# Side-chain swaps in a nanobody against UPF0102 protein A3F87_01525

The target is UPF0102 protein A3F87_01525, from an unclassified member of Candidatus Omnitrophota.

Target sequence: MGNKELGDLGEKHAARSLVLKGYSLLARKFRCRFGEIDIIALDKGTLVFIEVRSRSDEEYGLPYETINHRKRQHIRRVATAFQMKYGLLDHDSRFDCVSVIFDKNGNLKDMELIKDAFWS

Starting nanobody: EVQLVESGGGLVQPGGSLRLSCAASGFTISDYNMAWFRQAPGKEREFVAESFFSGAILYGASVVGRFTMSRDDSKNTVYLQMNSLRAEDTAVYYCAARDSSDNTGEYDYWGQGTLVTVSS

Modelled complex:
């Protein structure tokens, strides 16, 4: 399974899990000139911008990307574009991360939601 | 032939209420995000509310708490209940629709608009 297929599958699992946790989805793969956000949702009225990180179990011995400063800057720009579109720059908002791990057969092995995940 | 037809506009005193309707024909609204926008004379079009495929509704900051959007898929119609109206709510109100799977933010269909005037 290629990286794109793994990422797409991870986003599907993340979206389902978020709905089960009470999130209301607004968008998937929202795009603007600054990039893309994987999922945008409401969590009890809070506007939530969500990055999904997928990896296979076979990648445990390999480095994988964390949400570094540069990527956080890009996500913030795309989030601002969304908020400007709807006039919501002052709306209560946050950034969440969903980590998804698949086994070698492409089955979901683990998934973790990290609320308010933008840290240094 | 696709149409969105807004109705229910009129003259109302400050503090009053109006209910706008938008009837769709030529497509079924169940697969669409339906939205309300408004445009006051000499101003840019402003986002008012959007009903998302998930059942979530997002409101613009200037109307949150005062306006309520709803939809009736069986009548292929969306509504905007406008309470506590103010002079600055005076505008032409437009109904718009975009496919719920569309992540570019472009609206496929627009209505002709209905005028709301809030004046003492």
């Amino acid at each position: 399974m290629g990286n794109k297929e793994l990422g797409d599958l991870g986003e599907k699992h993340a979206a389902r899990s978020l709905v089960l946790k009470g999130y209301s989805l607004l968008a998937r793969k929202f795009r603007c000139r600054f990039g893309e956000i994987d999922i945008i949702a409401l969590d009890k009225g809070t506007l939530v911008f969500i990055e999904v990180r997928s990896r296979s179990d076979e990648e445990y011995g390999l480095p994988y990307e964390t949400i570094n400063h540069r990527k956080r800057q890009h996500i913030r720009r795309v989030a601002t574009a969304f908020q400007m579109k709807y006039g919501l720059l002052d709306h209560d908002s946050r950034f969440d991360c969903v980590s998804v791990i698949f086994d070698k057969n492409g089955n979901l092995k683990d998934m973790e939601l990290i609320k308010d995940a933008f840290w240094s | 032939e696709v149409q969105l037809v807004e109705s229910g506009g009129g003259l109302v005193q400050p503090g009053g209420s109006l209910r706008l309707s938008c009837a769709a024909s030529g497509f079924t609204i169940s697969d669409y995000n339906m939205a309300w926008f408004r445009q006051a004379p000499g101003k840019e079009r402003e986002f008012v509310a959007e009903s998302f495929f998930s059942g979530a509704i997002l409101y613009g900051a200037s109307v949150v708490g005062r306006f309520t959007m709803s939809r009736d898929d069986s009548k292929n119609t969306v509504y905007l209940q406008m309470n506590s109206l103010r002079a600055e709510d005076t505008a032409v109100y437009y109904c718009a629709a975009r496919d719920s799977s569309d992540n570019t933010g472009e609206y496929d269909y627009w209505g002709q608009g209905t005028l709301v005037t809030v004046s003492s």

Residues are numbered sequentially along each chain, not by an antibody scheme. The site combines target strand and loop residues L25, L26, K29 and R31 with a helix bearing F82, K85 and Y86, followed by loop residue L88. The nanobody's CDR2 covers the largely hydrophobic part, while CDR3 supplies hydrogen bonds.

All structures and outcomes here are computed, and none has been measured. Each round is built on the running best and compared with it.

## Round 1: L58F

With L58F in CDR2, predicted binding is greatly reduced. The leucine rests against target F82, Y86 and L88, whereas the variant cannot be placed reliably. The larger ring may not fit in this setting.

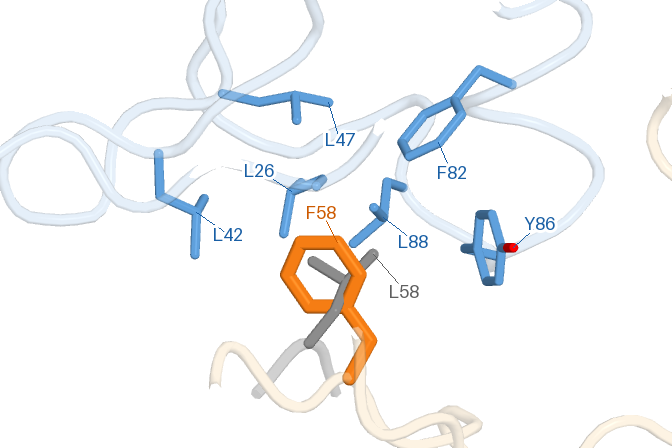
L58F near target L26, F82, Y86 and L88, with the old side chain gray, the new one orange and target residues blue. In every panel, a dashed line is a polar contact in that particular model; the text goes by what most predictions agree on, which may be fewer bonds.

## Round 2: F52T

The CDR2 swap F52T sends computed binding sharply down. F52 lies against target L26, and with threonine no dependable complex emerges. A small polar side chain probably cannot replace the ring's hydrophobic surface.

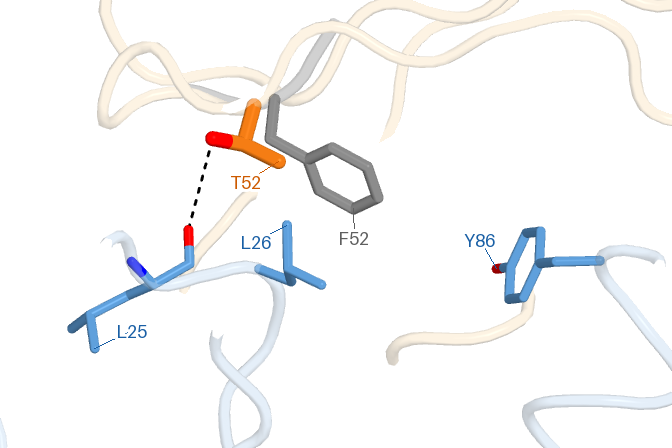
F52T beside target L25, L26 and Y86.

## Round 3: R98Q

With R98Q in CDR3, the modelled interface improves, and this becomes the running best. Arginine hydrogen-bonds to target Y86, while glutamine has no lasting contact. However, binder Y107 now settles against target K85, so removing a positive charge may ease the approach to that lysine.

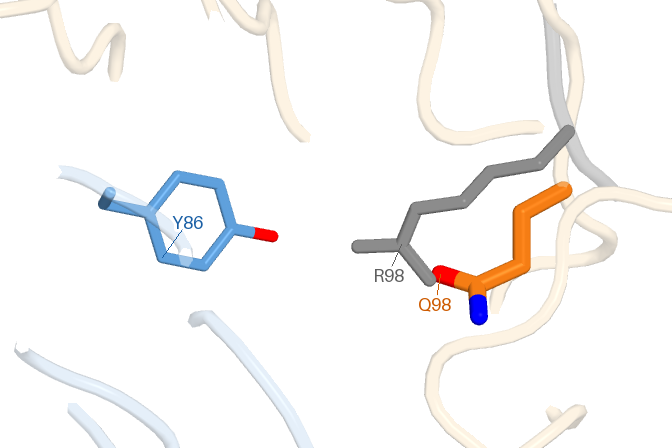
R98Q beside target Y86.

## Round 4: E50L

E50L in CDR2 is far inferior by the score. The glutamate lies against target Y86 and hydrogen-bonds to it, and the variant has no trustworthy binding mode. Leucine's inability to accept that bond is a likely cause.

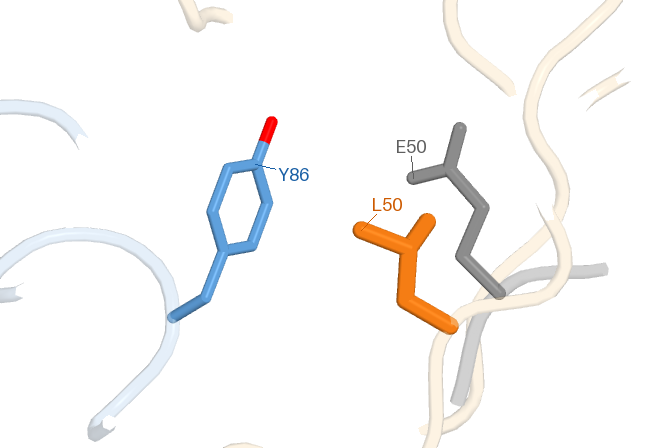
E50L beside target Y86.

## Round 5: A56P+T104Q

Under A56P+T104Q, the modelled interface deteriorates. In CDR2, proline presses on target S24, L26 and L42, which alanine only grazes. In CDR3, glutamine likewise firms up a marginal contact with target R31.

Elsewhere, binder N33 gains a hydrogen bond to target L26, but binder L58 leaves target L88, and N103 shifts from target K29 toward A27 and R28. Neither swap can be blamed alone.

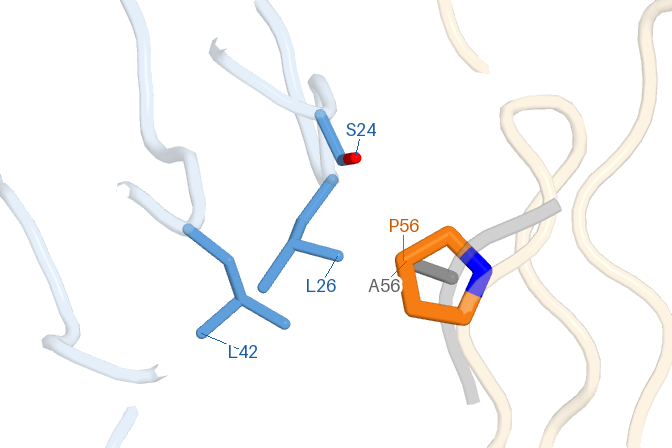
A56P beside target S24, L26 and L42.

## Round 6: S54V+N103E

Computed binding goes far down with S54V+N103E. In CDR2, S54 hydrogen-bonds to the backbone of target L25, and in CDR3, N103 bonds to target K29 and R31. The variant docks too uncertainly to analyse. Both swaps remove side-chain hydrogen-bond donors, and either could be responsible.

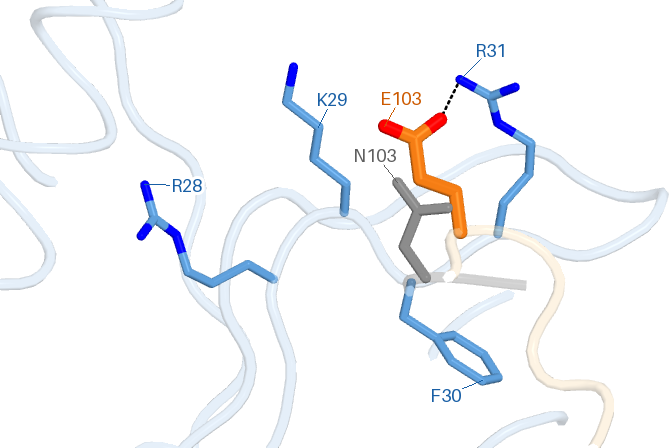
N103E among target R28, K29, F30 and R31.

## Round 7: F52H

Predicted binding is greatly reduced by F52H. In the running best, the phenylalanine touches target L26 and Y86, but histidine yields no credible placement. Together with F52T, this suggests that the position needs hydrophobic bulk, which a polar ring does not supply.

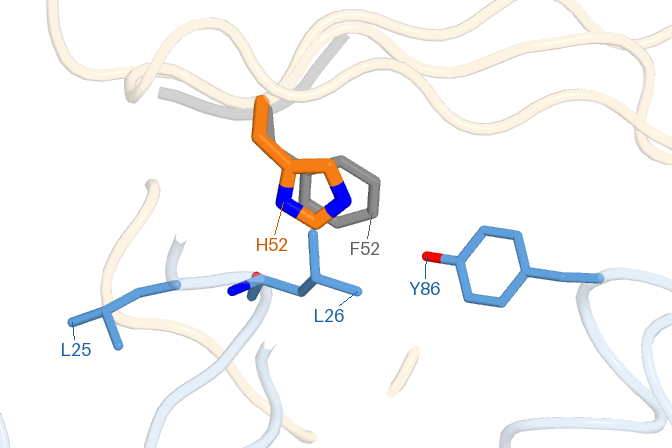
F52H laid onto the earlier design's pose, beside target L25, L26 and Y86.

## Round 8: I57V+L58F

The CDR2 pair I57V+L58F is superior by the score and joins R98Q in the running best. Neither residue at position 57 keeps a hold on the target, and F58 covers target L26, F82, Y86 and L88, as leucine does.

The contacts change around them. Binder N33 hydrogen-bonds to the backbone of target L26, and binder F53 and S54 gain packing against target L26 and S24, respectively. CDR3 gives up hydrogen bonds to target K29 and K85. Since L58F alone fares badly in round 1, the ring's effect seems to depend on V57, Q98 or both.

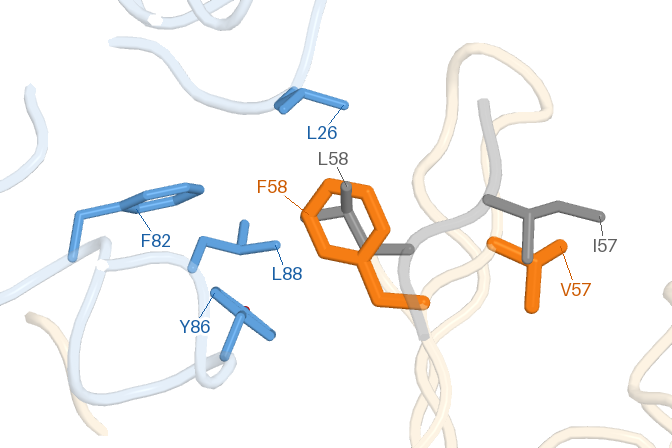
I57V+L58F with target L26, F82, Y86 and L88.

## Round 9: S100V

The modelled interface deteriorates severely with S100V in CDR3. Serine pairs backbone to backbone with target R28, which valine hardly reaches. Binder N103 also loses its contacts with target A27 and R28. A bulkier side chain may disturb how the loop lies along the strand.

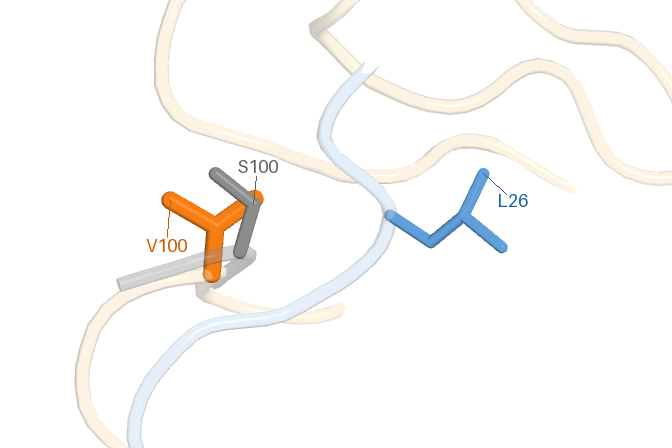
S100V near target L26.

## Round 10: S100R

S100R takes computed binding steeply down. In place of serine's backbone pairing with target R28, there is no reliable arrangement to inspect. Bulk may again be the problem, perhaps compounded by a positive charge near the target's arginine.

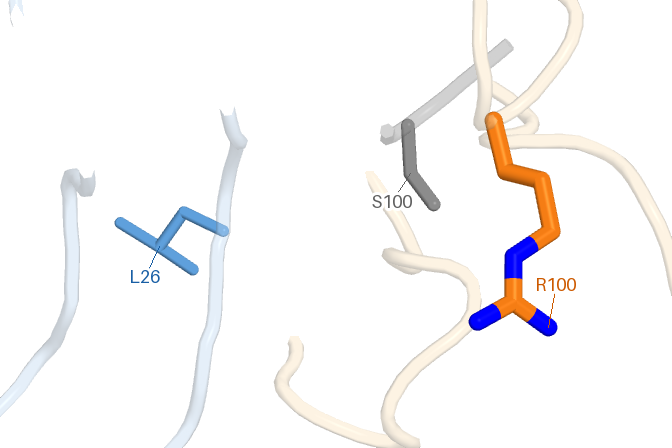
S100R near target L26.

## Round 11: E50L

On the present running best, E50L leaves predicted binding greatly reduced. As in round 4, the glutamate's hydrogen bond to target Y86 gives way to an unresolved complex. The intervening swaps apparently do not make this polar contact dispensable.

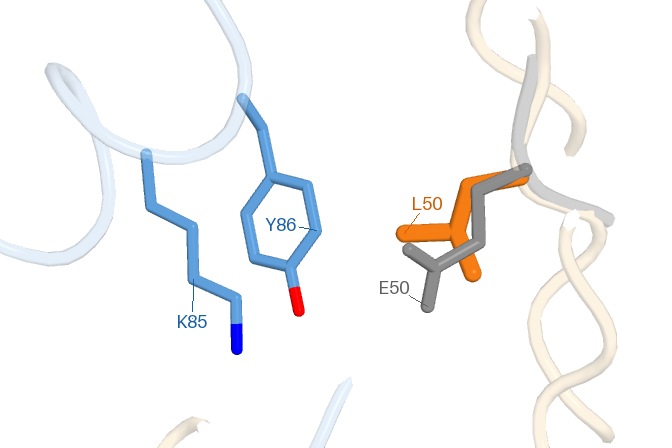
E50L with target K85 and Y86.

## Round 12: F53L+F58L

F53L+F58L is inferior by the score. Binder F53 lies on target L25 and L26, whereas L53 finds no stable partner. Binder L58 keeps target Y86 and L88 but loses L26 and F82. CDR3 regains its bonds to target K29 and K85, yet the smaller side chains probably cover L26 too poorly. Their separate effects are unknown.

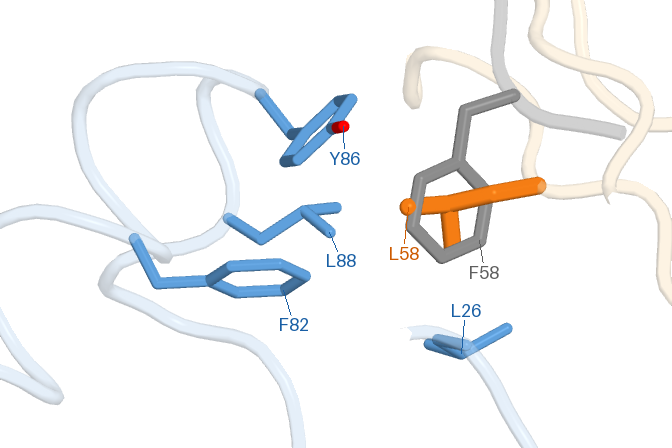
F58L among target L26, F82, Y86 and L88.

## Round 13: G105Q

With G105Q in CDR3, predicted binding is essentially unchanged, and the running best keeps glycine. Glycine only skims target F30, R31 and K85, while glutamine reaches F30, C32 and A81. Binder Q98 and T104 gain hydrogen bonds to target K85, and N103 loses its backbone bond to target R28. The cost of burying an amide on a largely nonpolar patch may cancel the gains.

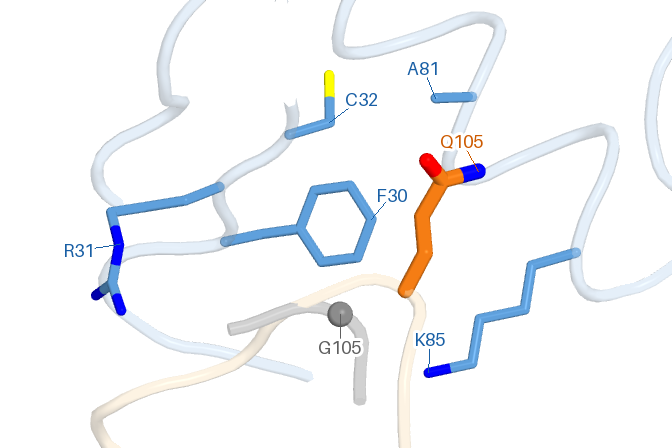
G105Q among target F30, R31, C32, A81 and K85.

## Round 14: S54T+F58V

Computed binding goes far down with S54T+F58V. Binder S54 hydrogen-bonds to target S24 and the L25 backbone, and F58 spans target L26, F82, Y86 and L88. The variant finds no convincing position. Threonine may crowd the strand, or valine may be too short for the patch.

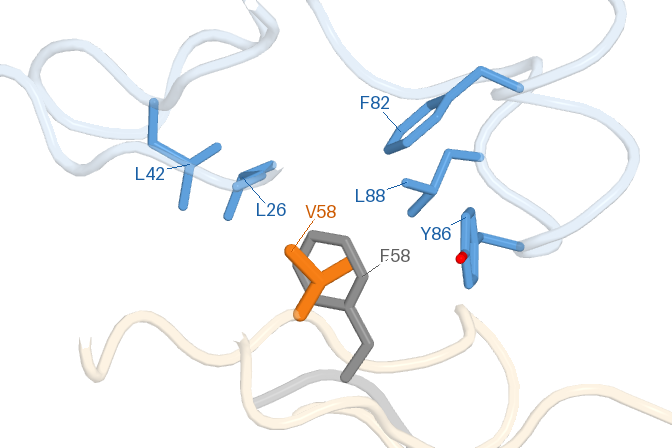
F58V among target L26, L42, F82, Y86 and L88.

## Round 15: T104E

T104E in CDR3 makes the modelled interface deteriorate sharply. Both threonine and glutamate merely brush target R31, so the opposite charges produce no salt bridge. Binder N103 loses its backbone bond to target R28, but that loss is tolerated in round 13. The contacts leave this result unexplained.

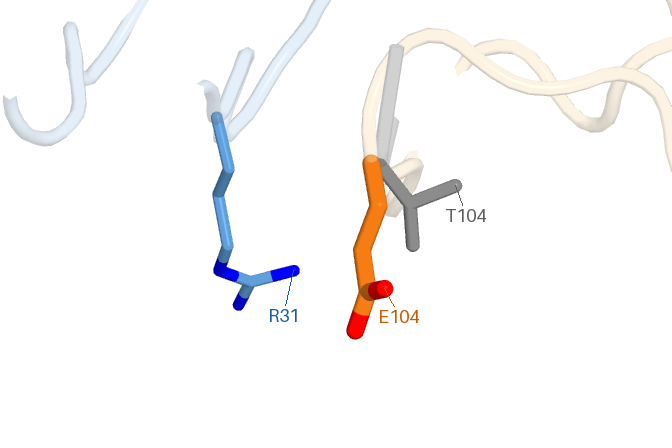
T104E beside target R31.

## Round 16: G105L

With G105L, predicted binding is greatly improved, and the swap enters the running best. Where glycine scarcely meets the target, leucine nestles against target F30, C32, A81 and K85, bridging strand and helix. Binder S101 also gains contact with target R28.

As with glutamine, binder Q98 and T104 bond to target K85, and N103 releases target R28. Those shared changes suggest that leucine's advantage lies mainly in its nonpolar character.

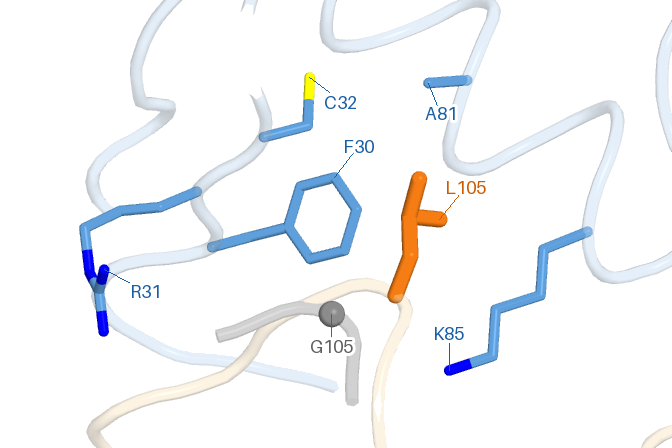
G105L among target F30, R31, C32, A81 and K85.

## Round 17: F58L+S100Y

F58L+S100Y is far inferior by the score. Tyrosine retains serine's backbone bond to target R28 and adds packing along target L25 through R28. However, binder position 58 loses target L26, L42 and L88, keeping only Y86, and binder F53 and S101 lose target L26 and R28, respectively. Tyrosine may displace its neighbours, but its effect cannot be separated from that of F58L.

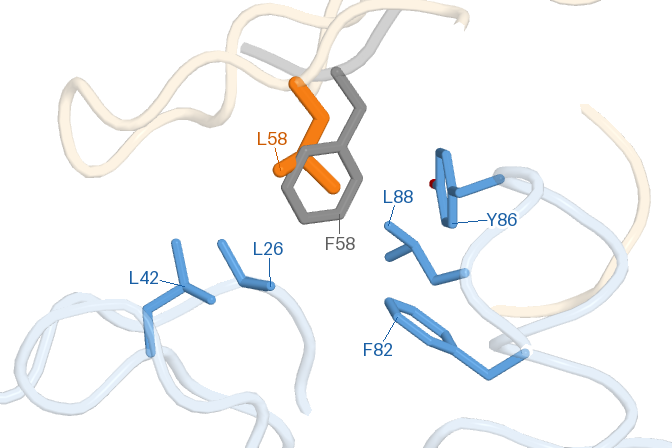
F58L among target L26, L42, F82, Y86 and L88.

## The design with I57V+L58F+R98Q+G105L

The overall best comes from round 16, and its predicted binding is greatly improved over the start.

Final sequence: EVQLVESGGGLVQPGGSLRLSCAASGFTISDYNMAWFRQAPGKEREFVAESFFSGAVFYGASVVGRFTMSRDDSKNTVYLQMNSLRAEDTAVYYCAAQDSSDNTLEYDYWGQGTLVTVSS

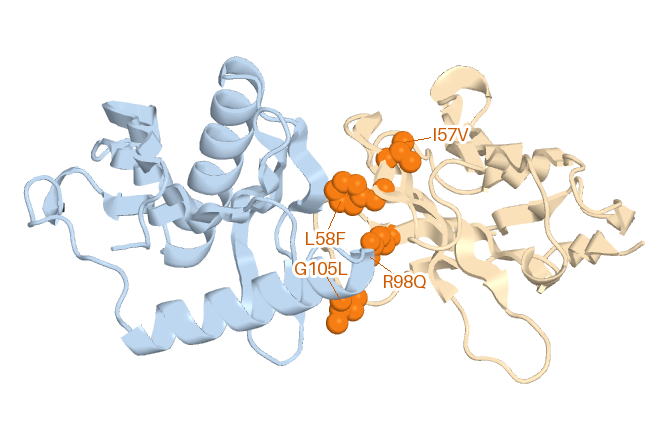
The whole final complex, with the target pale blue, the binder pale orange and the side chains changed by I57V+L58F+R98Q+G105L as orange spheres.

## What this target wants from a binder

The predictions favor hydrophobic cover over target L26 and Y86, supplied by binder F47, F52, F53 and F58. The ring at 58 is favored only in designs that also carry V57 and Q98. Polar contacts complete this patch: binder E50 bonds to target Y86, S54 to target S24 and L25, and N33 to the target L26 backbone.

In CDR3, they favor leucine at 105 against target F30, C32 and A81, and neutral glutamine over arginine at 98, near target K85. A small serine at 100 pairs with the target R28 backbone. Binder N103 continues the pairing at target K29 and R31, and binder D102 forms a salt bridge with that same R31.

The predictions disfavor polar replacements at binder position 52, leucine at 50, bulk at 100 and glutamate at 104. Added contact is not enough by itself: a new side chain appears to help when it matches the surface beneath it and preserves the packing nearby.